Interviewer: The target is a DUF4406 domain-containing protein from Bacillota: MRIYISGAITGTNDYMQRFLKAEETLKNDYSVVNPAVVCSMLPINFTHSEYMDVCLVLLEKCDSIYMLKGWETSKGANIELTYAKNRKMNILYEENEDER

The starting binder is a nanobody, numbered sequentially: DVQLVESGGGLVQPGGSLRLSCAASGDVSSFIVTGWYRQAPGKQRELVATIFRNGGTGYADSVKGRFTISRDNAKNTVYLQMNSLRPEDTAVYYCNAYRYDSSGTLLEYWGQGTLVTVSS

In silico complex, binder last:
């Protein structure tokens, strides 16, 4: 199964670390597509629209989506979730489980 | 087998400046992301600055405008320029980086840390 990681990027300083943590967790059960890593390899002068175009192509190649905590405030993550629902993909959500 | 070694910590007065260095034993241009974390006594470790492979940067709100992360690929070193230091910046500062190996395995590296003390 191939899973795409979706979550908020704009307005956070730790998004890459959150995406990388999710990738490590999911690699036990899935082939992981991490769009934050892919985009970090593209030229910095890409527009947000161009980054989103790449991300949507990556999402098209997946059968599952993993929604990081805080996705509700992200326009990009909401677009990706709507796409996933329309395609009847497997939808997983990061749990809000504190060890305490 | 990359190793990260921080240096440049020390005692400085409020309003002062320090530049931290994170020297890597390997090629820093291969890091997907490099970050500076800090941990004050009795606090959880927090991310303060990040630099991506493509040169993009990010900062915690508490340090924006005062700290600058940069990278010198020729010297295999990542820097944190810390200006207008405050007592609340007192912490052990850690360098952290991620890269993939040739098999696609995600590798994580941490330095041992360097102490920064801001005190009058």
């Amino acid at each position: 199964m191939r899973i795409y990681i979706s979550g908020a990027i704009t307005g956070t300083n730790d998004y890459m670390q959150r995406f990388l943590k999710a990738e490590e967790t999911l690699k036990n059960d899935y082939s992981v597509v991490n769009p934050a890593v892919v985009c970090s390899m593209l030229p910095i002068n890409f527009t947000h629209s161009e980054y989103m175009d790449v991300c949507l192509v990556l999402l098209e190649k997946c059968d599952s989506i993993y929604m990081l905590k805080g996705w509700e405030t992200s326009k990009g993550a909401n677009i990706e979730l709507t796409y996933a629902k329309n395609r009847k993909m497997n939808i997983l959500y990061e749990e809000n489980e504190d060890e305490r | 087998d990359v190793q990260l070694v921080e240096s440049g910590g020390g005692l400085v007065q409020p309003g002062g400046s320090l530049r931290l260095s994170c020297a890597a034993s390997g090629d820093v241009s291969s890091f997907i992301v490099t970050g500076w974390y800090r941990q004050a006594p009795g606090k959880q470790r927090e991310l303060v600055a990040t630099i991506f492979r493509n040169g993009g940067t990010g900062y915690a709100d508490s340090v924006k405008g005062r700290f600058t992360i940069s990278r010198d690929n020729a010297k295999n070193t990542v820097y944190l320029q810390m200006n207008s230091l405050r007592p609340e910046d007192t912490a052990v500062y850690y360098c952290n980086a991620y890269r993939y190996d040739s098999s696609g395995t995600l590798l994580e590296y941490w330095g041992q840390g360097t102490l920064v003390t801001v005190s009058s």

Where does it sit?

Designer: On a largely helical surface. Its CDR1 covers target M16 and V37, CDR2 meets Y15, M16, S40 and L42, and CDR3 lies along L20, E23, E24 and K27. Framework residue L47 rests on target N13 and D14. All structures and outcomes here are computed, not measured.

Interviewer: The first candidate has R53N, N54L and G56A in CDR2. R53 grazes target S40 and M41, N54 hydrogen-bonds to the S40 and L42 backbone, and G56 brushes I44. Is this a predicted upgrade?

Designer: No, a large downgrade, with no reliable pose. Leucine lacks asparagine's hydrogen-bonding amide, which may contribute.

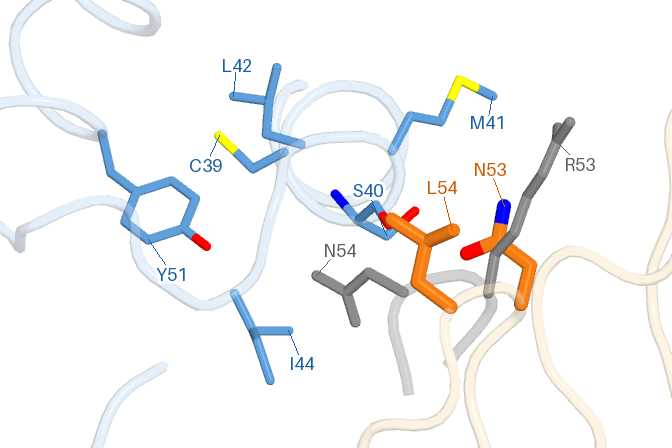
N54L and R53N near target S40 and L42, with old side chains gray, new ones orange and target residues blue. These views use one predicted model apiece and draw its polar contacts as dashes; the text counts only contacts that most of the models share.

Interviewer: Next come G56M, beside target I44, and Y98V, where the CDR3 tyrosine rests on L20. Is modelled binding lower or higher?

Designer: Essentially the same, but the pose changes. M56 meets target Y83 and N86, and V98 meets I79, so this says little about the original site.

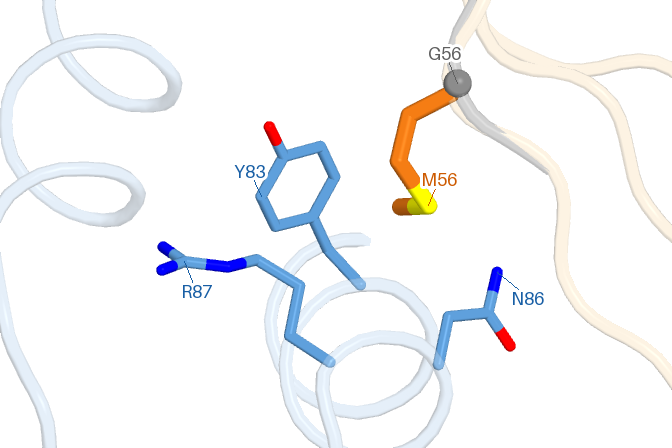
G56M near target Y83 and N86, with the old binder overlaid on the new pose.

Interviewer: R53L alters the light contact with target S40 and M41, and Y100I removes a CDR3 hydrogen bond to E23. Is binding predicted to be more or less avid?

Designer: About equally avid. L53 touches the same residues and I100 only grazes L20. Binder I32, V33 and Y98 gain contacts with target L20, Q17 and K21 respectively, perhaps offsetting the lost bond.

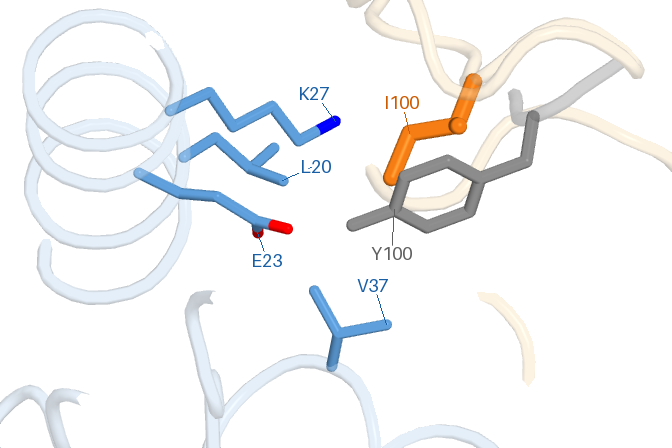
Y100I near target L20 and E23.

Interviewer: V33A changes a CDR1 residue on target M16, and L106W a CDR3 residue on L20 and E24. Do they make a better predicted binder?

Designer: No, a much worse one, without a dependable pose. Alanine may leave a gap, or tryptophan may crowd the helix.

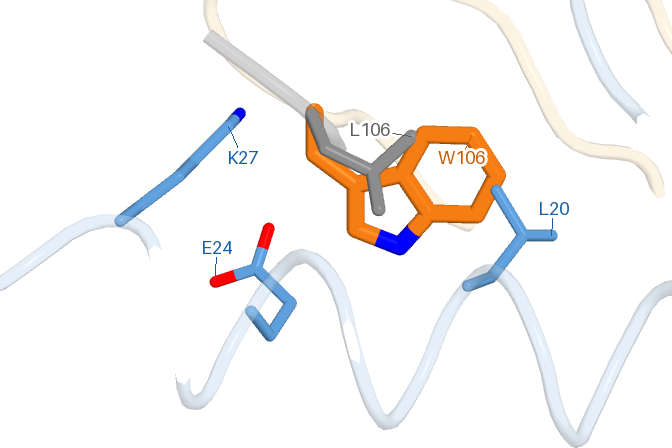
L106W near target L20, E24 and K27.

Interviewer: Y98K replaces the ring on target L20, and G104E the CDR3 glycine whose backbone bonds to K27. Is affinity expected to improve?

Designer: No, it is predicted to fall, and the pose is uncertain. A charged lysine suits leucine poorly, and glutamate may restrict the loop's backbone.

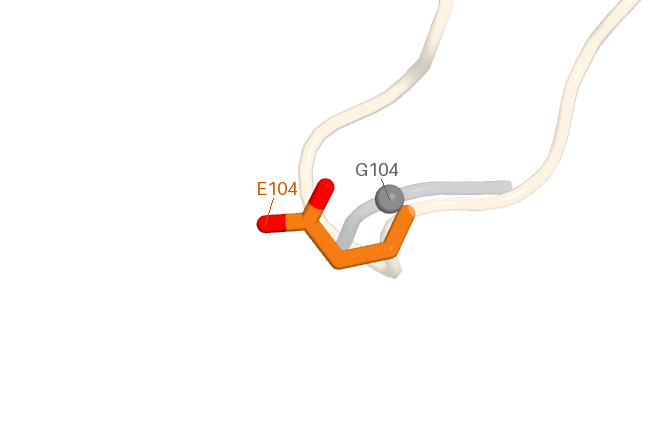
G104E, overlaid on the earlier pose.

Interviewer: Now V33W at target M16, T50N where CDR2 brushes N13 and Q17, and G104E at K27. Is that an upgrade in the model?

Designer: No, a steep downgrade, with no trustworthy placement. Tryptophan may not fit valine's space, though G104E also features in the previous loss.

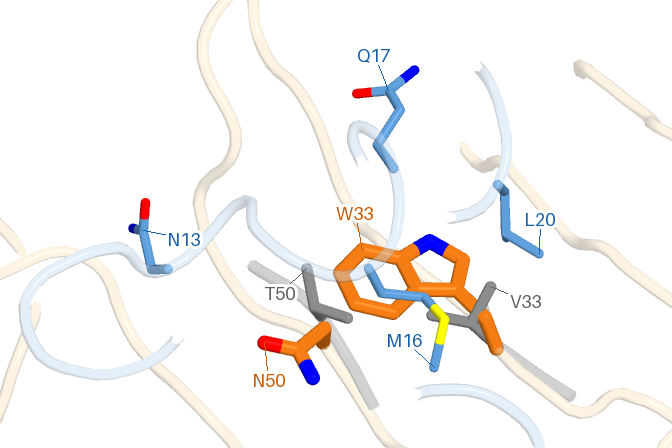
V33W and T50N near target N13, M16 and Q17.

Interviewer: V33F, N54W and Y98L change the contacts with target M16, the S40 and L42 backbone, and L20, respectively. Is predicted binding lower or higher?

Designer: Far lower, and no convincing pose emerges. Three contact points change at once, so the cause is unclear. The starting sequence remains the working design.

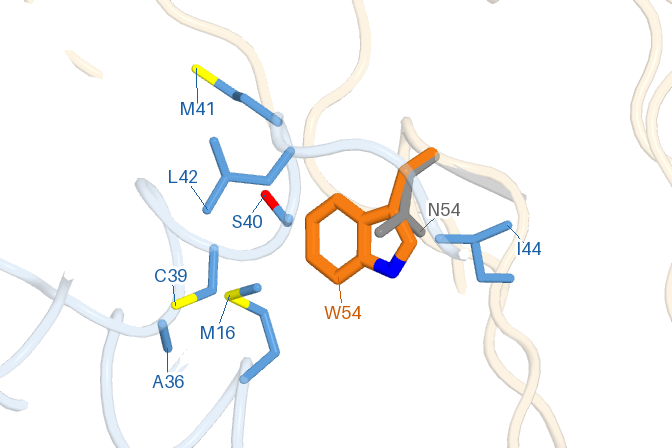
N54W near target S40 and L42, overlaid on the earlier pose.

Interviewer: Take R53A, G56R and G58D in CDR2. R53 skims target S40 and M41, G56 skims I44, and G58 has no steady partner. Is modelled binding more or less avid?

Designer: More avid, and this becomes the working design. R56 hydrogen-bonds to target Y15 and lies against I44, D58 brushes T12, N13 and Y15, and A53 still grazes S40. Side chains replacing glycines plausibly extend the interface, but no substitution is isolated.

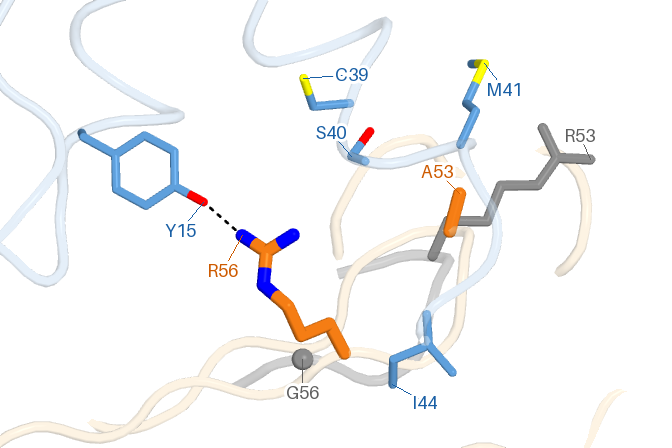
G56R and R53A near target Y15, S40 and I44.

Interviewer: What about A53V, G55E and N96D? A53 lightly touches target S40, G55 is close to I44, and N96 in CDR3 has no stable contact. Is it a better binder, as computed?

Designer: It's about the same, so none is kept. V53 packs against S40 and M41, while E55 and D96 add little. Binder E108 gains a salt bridge to target K21 but approaches the like-charged E24, and the effects may cancel.

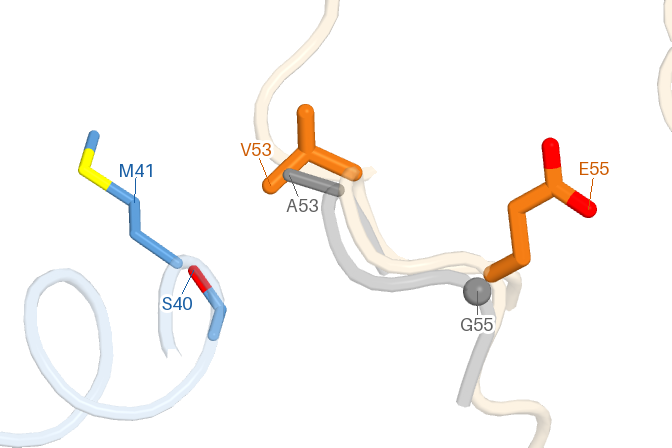
A53V and G55E near target S40 and M41.

Interviewer: V33P, Y100F and L106F replace residues on target M16, E23 and L20, respectively. Is there a predicted gain in affinity?

Designer: No, a large loss, with no clear pose. Proline may distort CDR1, and phenylalanine at 100 lacks the hydroxyl to bond with E23.

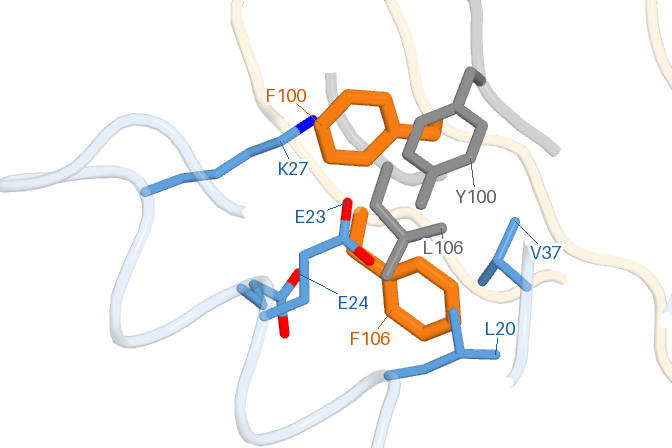
Y100F and L106F near target L20 and E23, overlaid on the earlier pose.

Interviewer: D58R changes a residue at the edge of target T12, N13 and Y15, and L106R one on L20. Is this a predicted upgrade?

Designer: No, a major downgrade, and the placement is unreliable. One reverses a charge and the other puts charge against a hydrophobic residue, so either could be responsible.

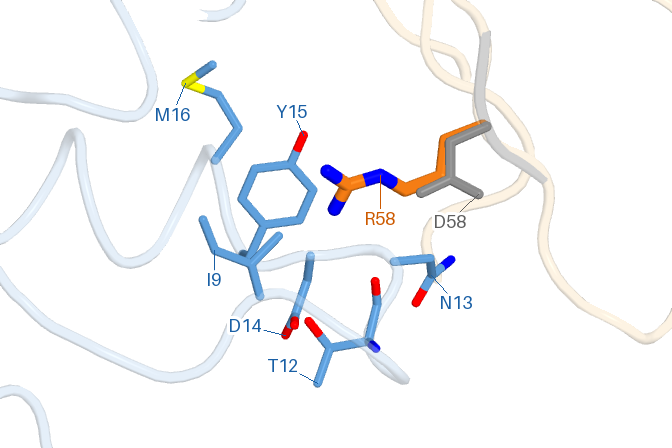
D58R near target T12, N13 and Y15, overlaid on the earlier pose.

Interviewer: I32A trims the CDR1 contact with target V37, alongside V33Y at M16 and L106I at L20. Is computed binding lower or higher?

Designer: Much lower, without a credible pose. Shrinking one CDR1 side chain while enlarging its neighbor may spoil the fit, so the milder L106I can't be judged separately.

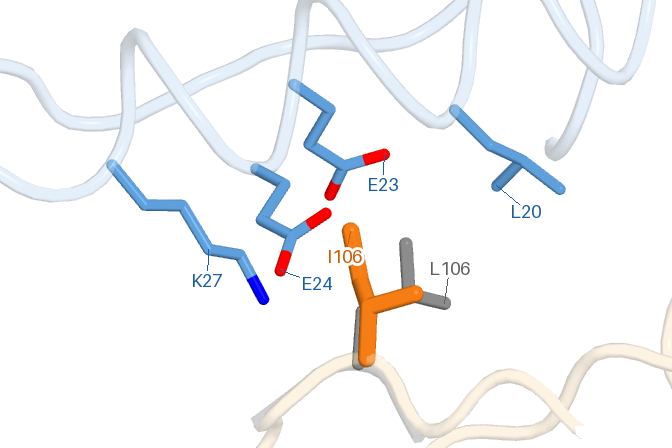
L106I near target L20 and E24.

Interviewer: Consider I32A at target V37, A53Q beside S40, and N54E, where asparagine bonds to the S40 and L42 backbone. More or less avid, by prediction?

Designer: Far less avid, with the pose unresolved. Glutamate can't donate hydrogen bonds to backbone carbonyls as asparagine can, and alanine offers V37 less surface.

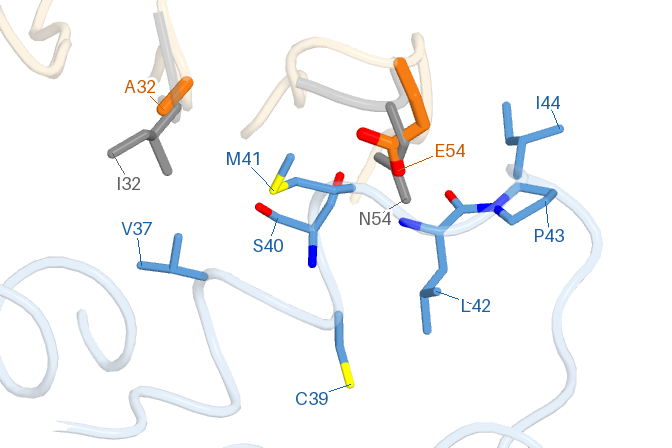
N54E and I32A near target V37, S40 and L42.

Interviewer: V33L lengthens the side chain on target M16, and Y100F removes the hydroxyl facing E23. Do they make a better binder in the model?

Designer: No, a far worse one, lacking a firm pose. Y100I gave up the E23 bond without a net predicted cost, so I suspect position 33, though both could matter.

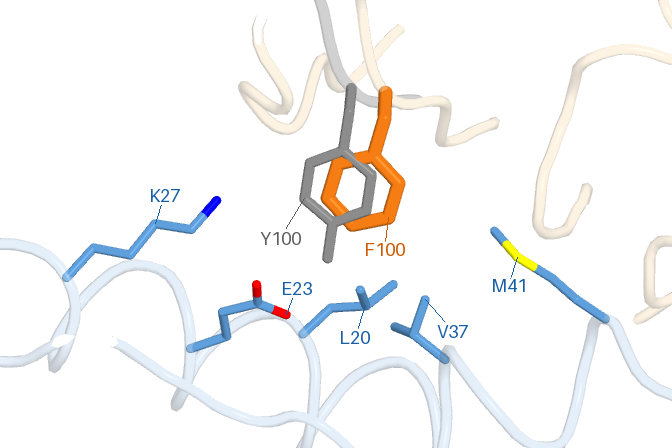
Y100F near target E23 and K27.

Interviewer: F52P removes the CDR2 ring on target Y15, M16 and S40. It comes with G55R near I44 and Y98R at L20. Is affinity expected to rise?

Designer: No, the prediction drops sharply and gives no dependable pose. Proline may disturb the start of CDR2, and arginine is an unlikely partner for L20.

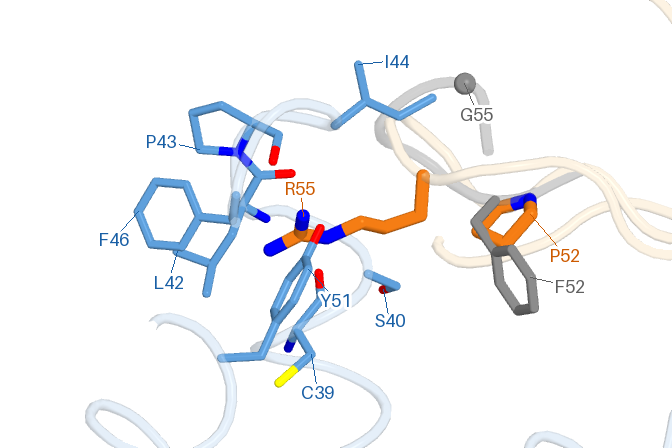
G55R and F52P near target S40 and I44, overlaid on the earlier pose.

Interviewer: Then G55L beside target I44, Y100Q at E23, and T105W at a CDR3 position with no regular contact. Is that a modelled upgrade?

Designer: No, a large downgrade, with no settled pose. The contacts don't explain it, though added bulk could reshape either loop.

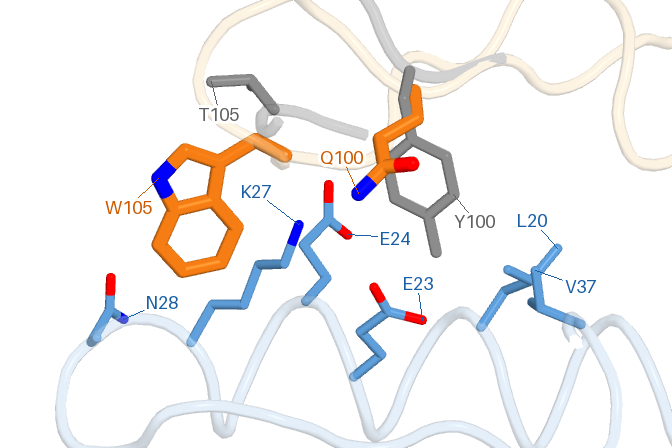
Y100Q and T105W near target E23 and K27, overlaid on the earlier pose.

Interviewer: F52V shrinks the residue on target Y15, M16 and S40, and Y98F removes the hydroxyl from the ring on L20. Is predicted binding lower or higher?

Designer: Much higher, and both join the working design. V52 keeps M16 and S40, and F98 keeps L20. N54 trades a bond to the target's S40 backbone for one to C39 and reaches I44, L106 meets E24, and R56 loses its bond to Y15. Valine may let CDR2 settle closer, and phenylalanine may suit the nonpolar L20, but their shares are unknown.

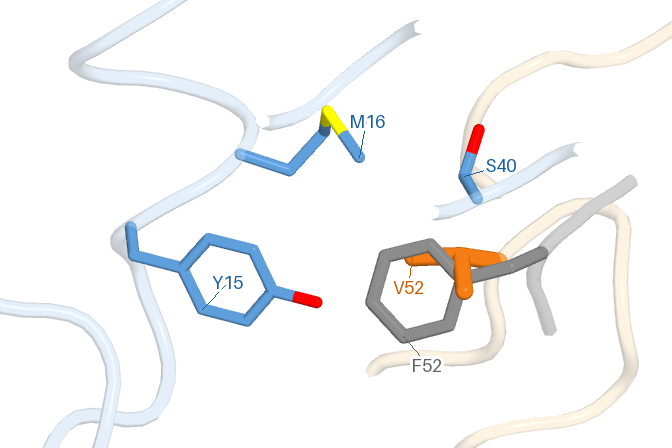
F52V near target Y15, M16 and S40.

Interviewer: V52F and R56G restore two starting residues, where valine contacts target M16 and S40 and arginine lies on Y15. Is modelled binding more or less avid?

Designer: Less avid. F52 regains Y15 and N54 regains its S40 bond, but G56 only grazes I44 and binder I32 leaves M16. This suggests that V52, R56 or both contribute.

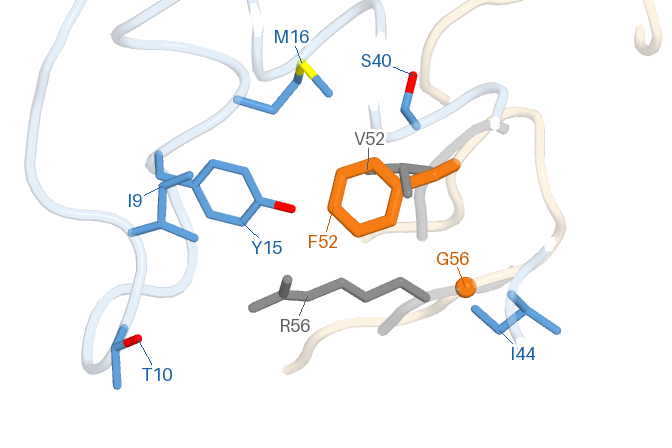
V52F and R56G near target Y15, M16 and I44.

Interviewer: V33L sits at target M16, A53R beside S40, and D101G at a CDR3 position with no lasting contact. Do they make a better predicted binder?

Designer: No, a much worse one. L33 spreads over M16, Q17 and L20, R53 brushes S40 and M41, and G101 has no steady partner. Binder I32 loses M16, and L47 loses a backbone bond to N13. Leucine may displace its neighbors despite touching more, or glycine may loosen CDR3.

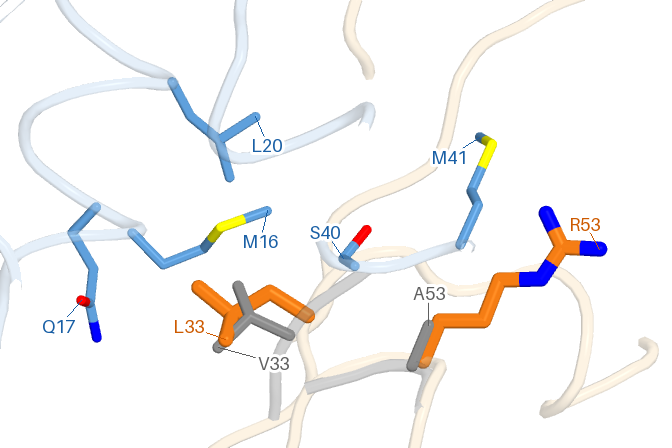
V33L and A53R near target M16, L20 and S40.

Interviewer: Which design comes out best overall?

Designer: The one carrying F52V, R53A, G56R, G58D and Y98F. It is predicted to bind far better than the start, with a confidently modelled interface: DVQLVESGGGLVQPGGSLRLSCAASGDVSSFIVTGWYRQAPGKQRELVATIVANGRTDYADSVKGRFTISRDNAKNTVYLQMNSLRPEDTAVYYCNAFRYDSSGTLLEYWGQGTLVTVSS

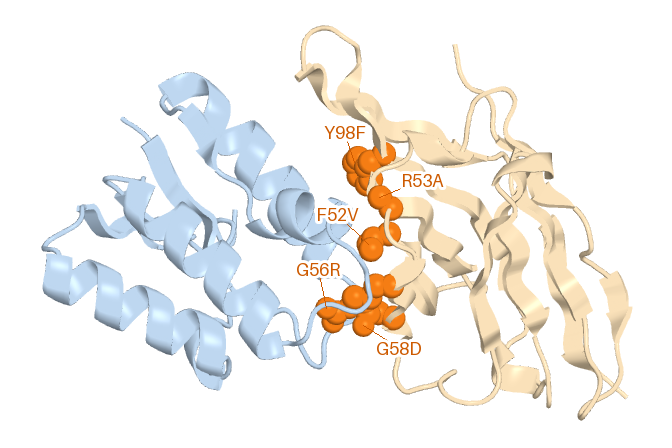
The final complex, with the target pale blue, the binder pale orange and side chains differing from the start as orange spheres.

Interviewer: What does this target want from a binder?

Designer: The predictions favor compact hydrophobic side chains around target M16, namely I32, V33 and V52, with nonpolar F98 and L106 on L20. They favor a small amide at 54: in the best design, N54 bonds to the target's C39, S40 and L42 backbone and to Y51. At the edges, R56 lies on target Y15, D58 and L47 meet N13, Y100 bonds to E23, and G104 to K27. Position 53 seems comparatively tolerant.

They discourage replacing V33, N54 or L106, introducing proline at 33 or 52, and putting charge against L20. Every such candidate fares worse in the model, although each carries several substitutions, so these are patterns rather than isolated effects.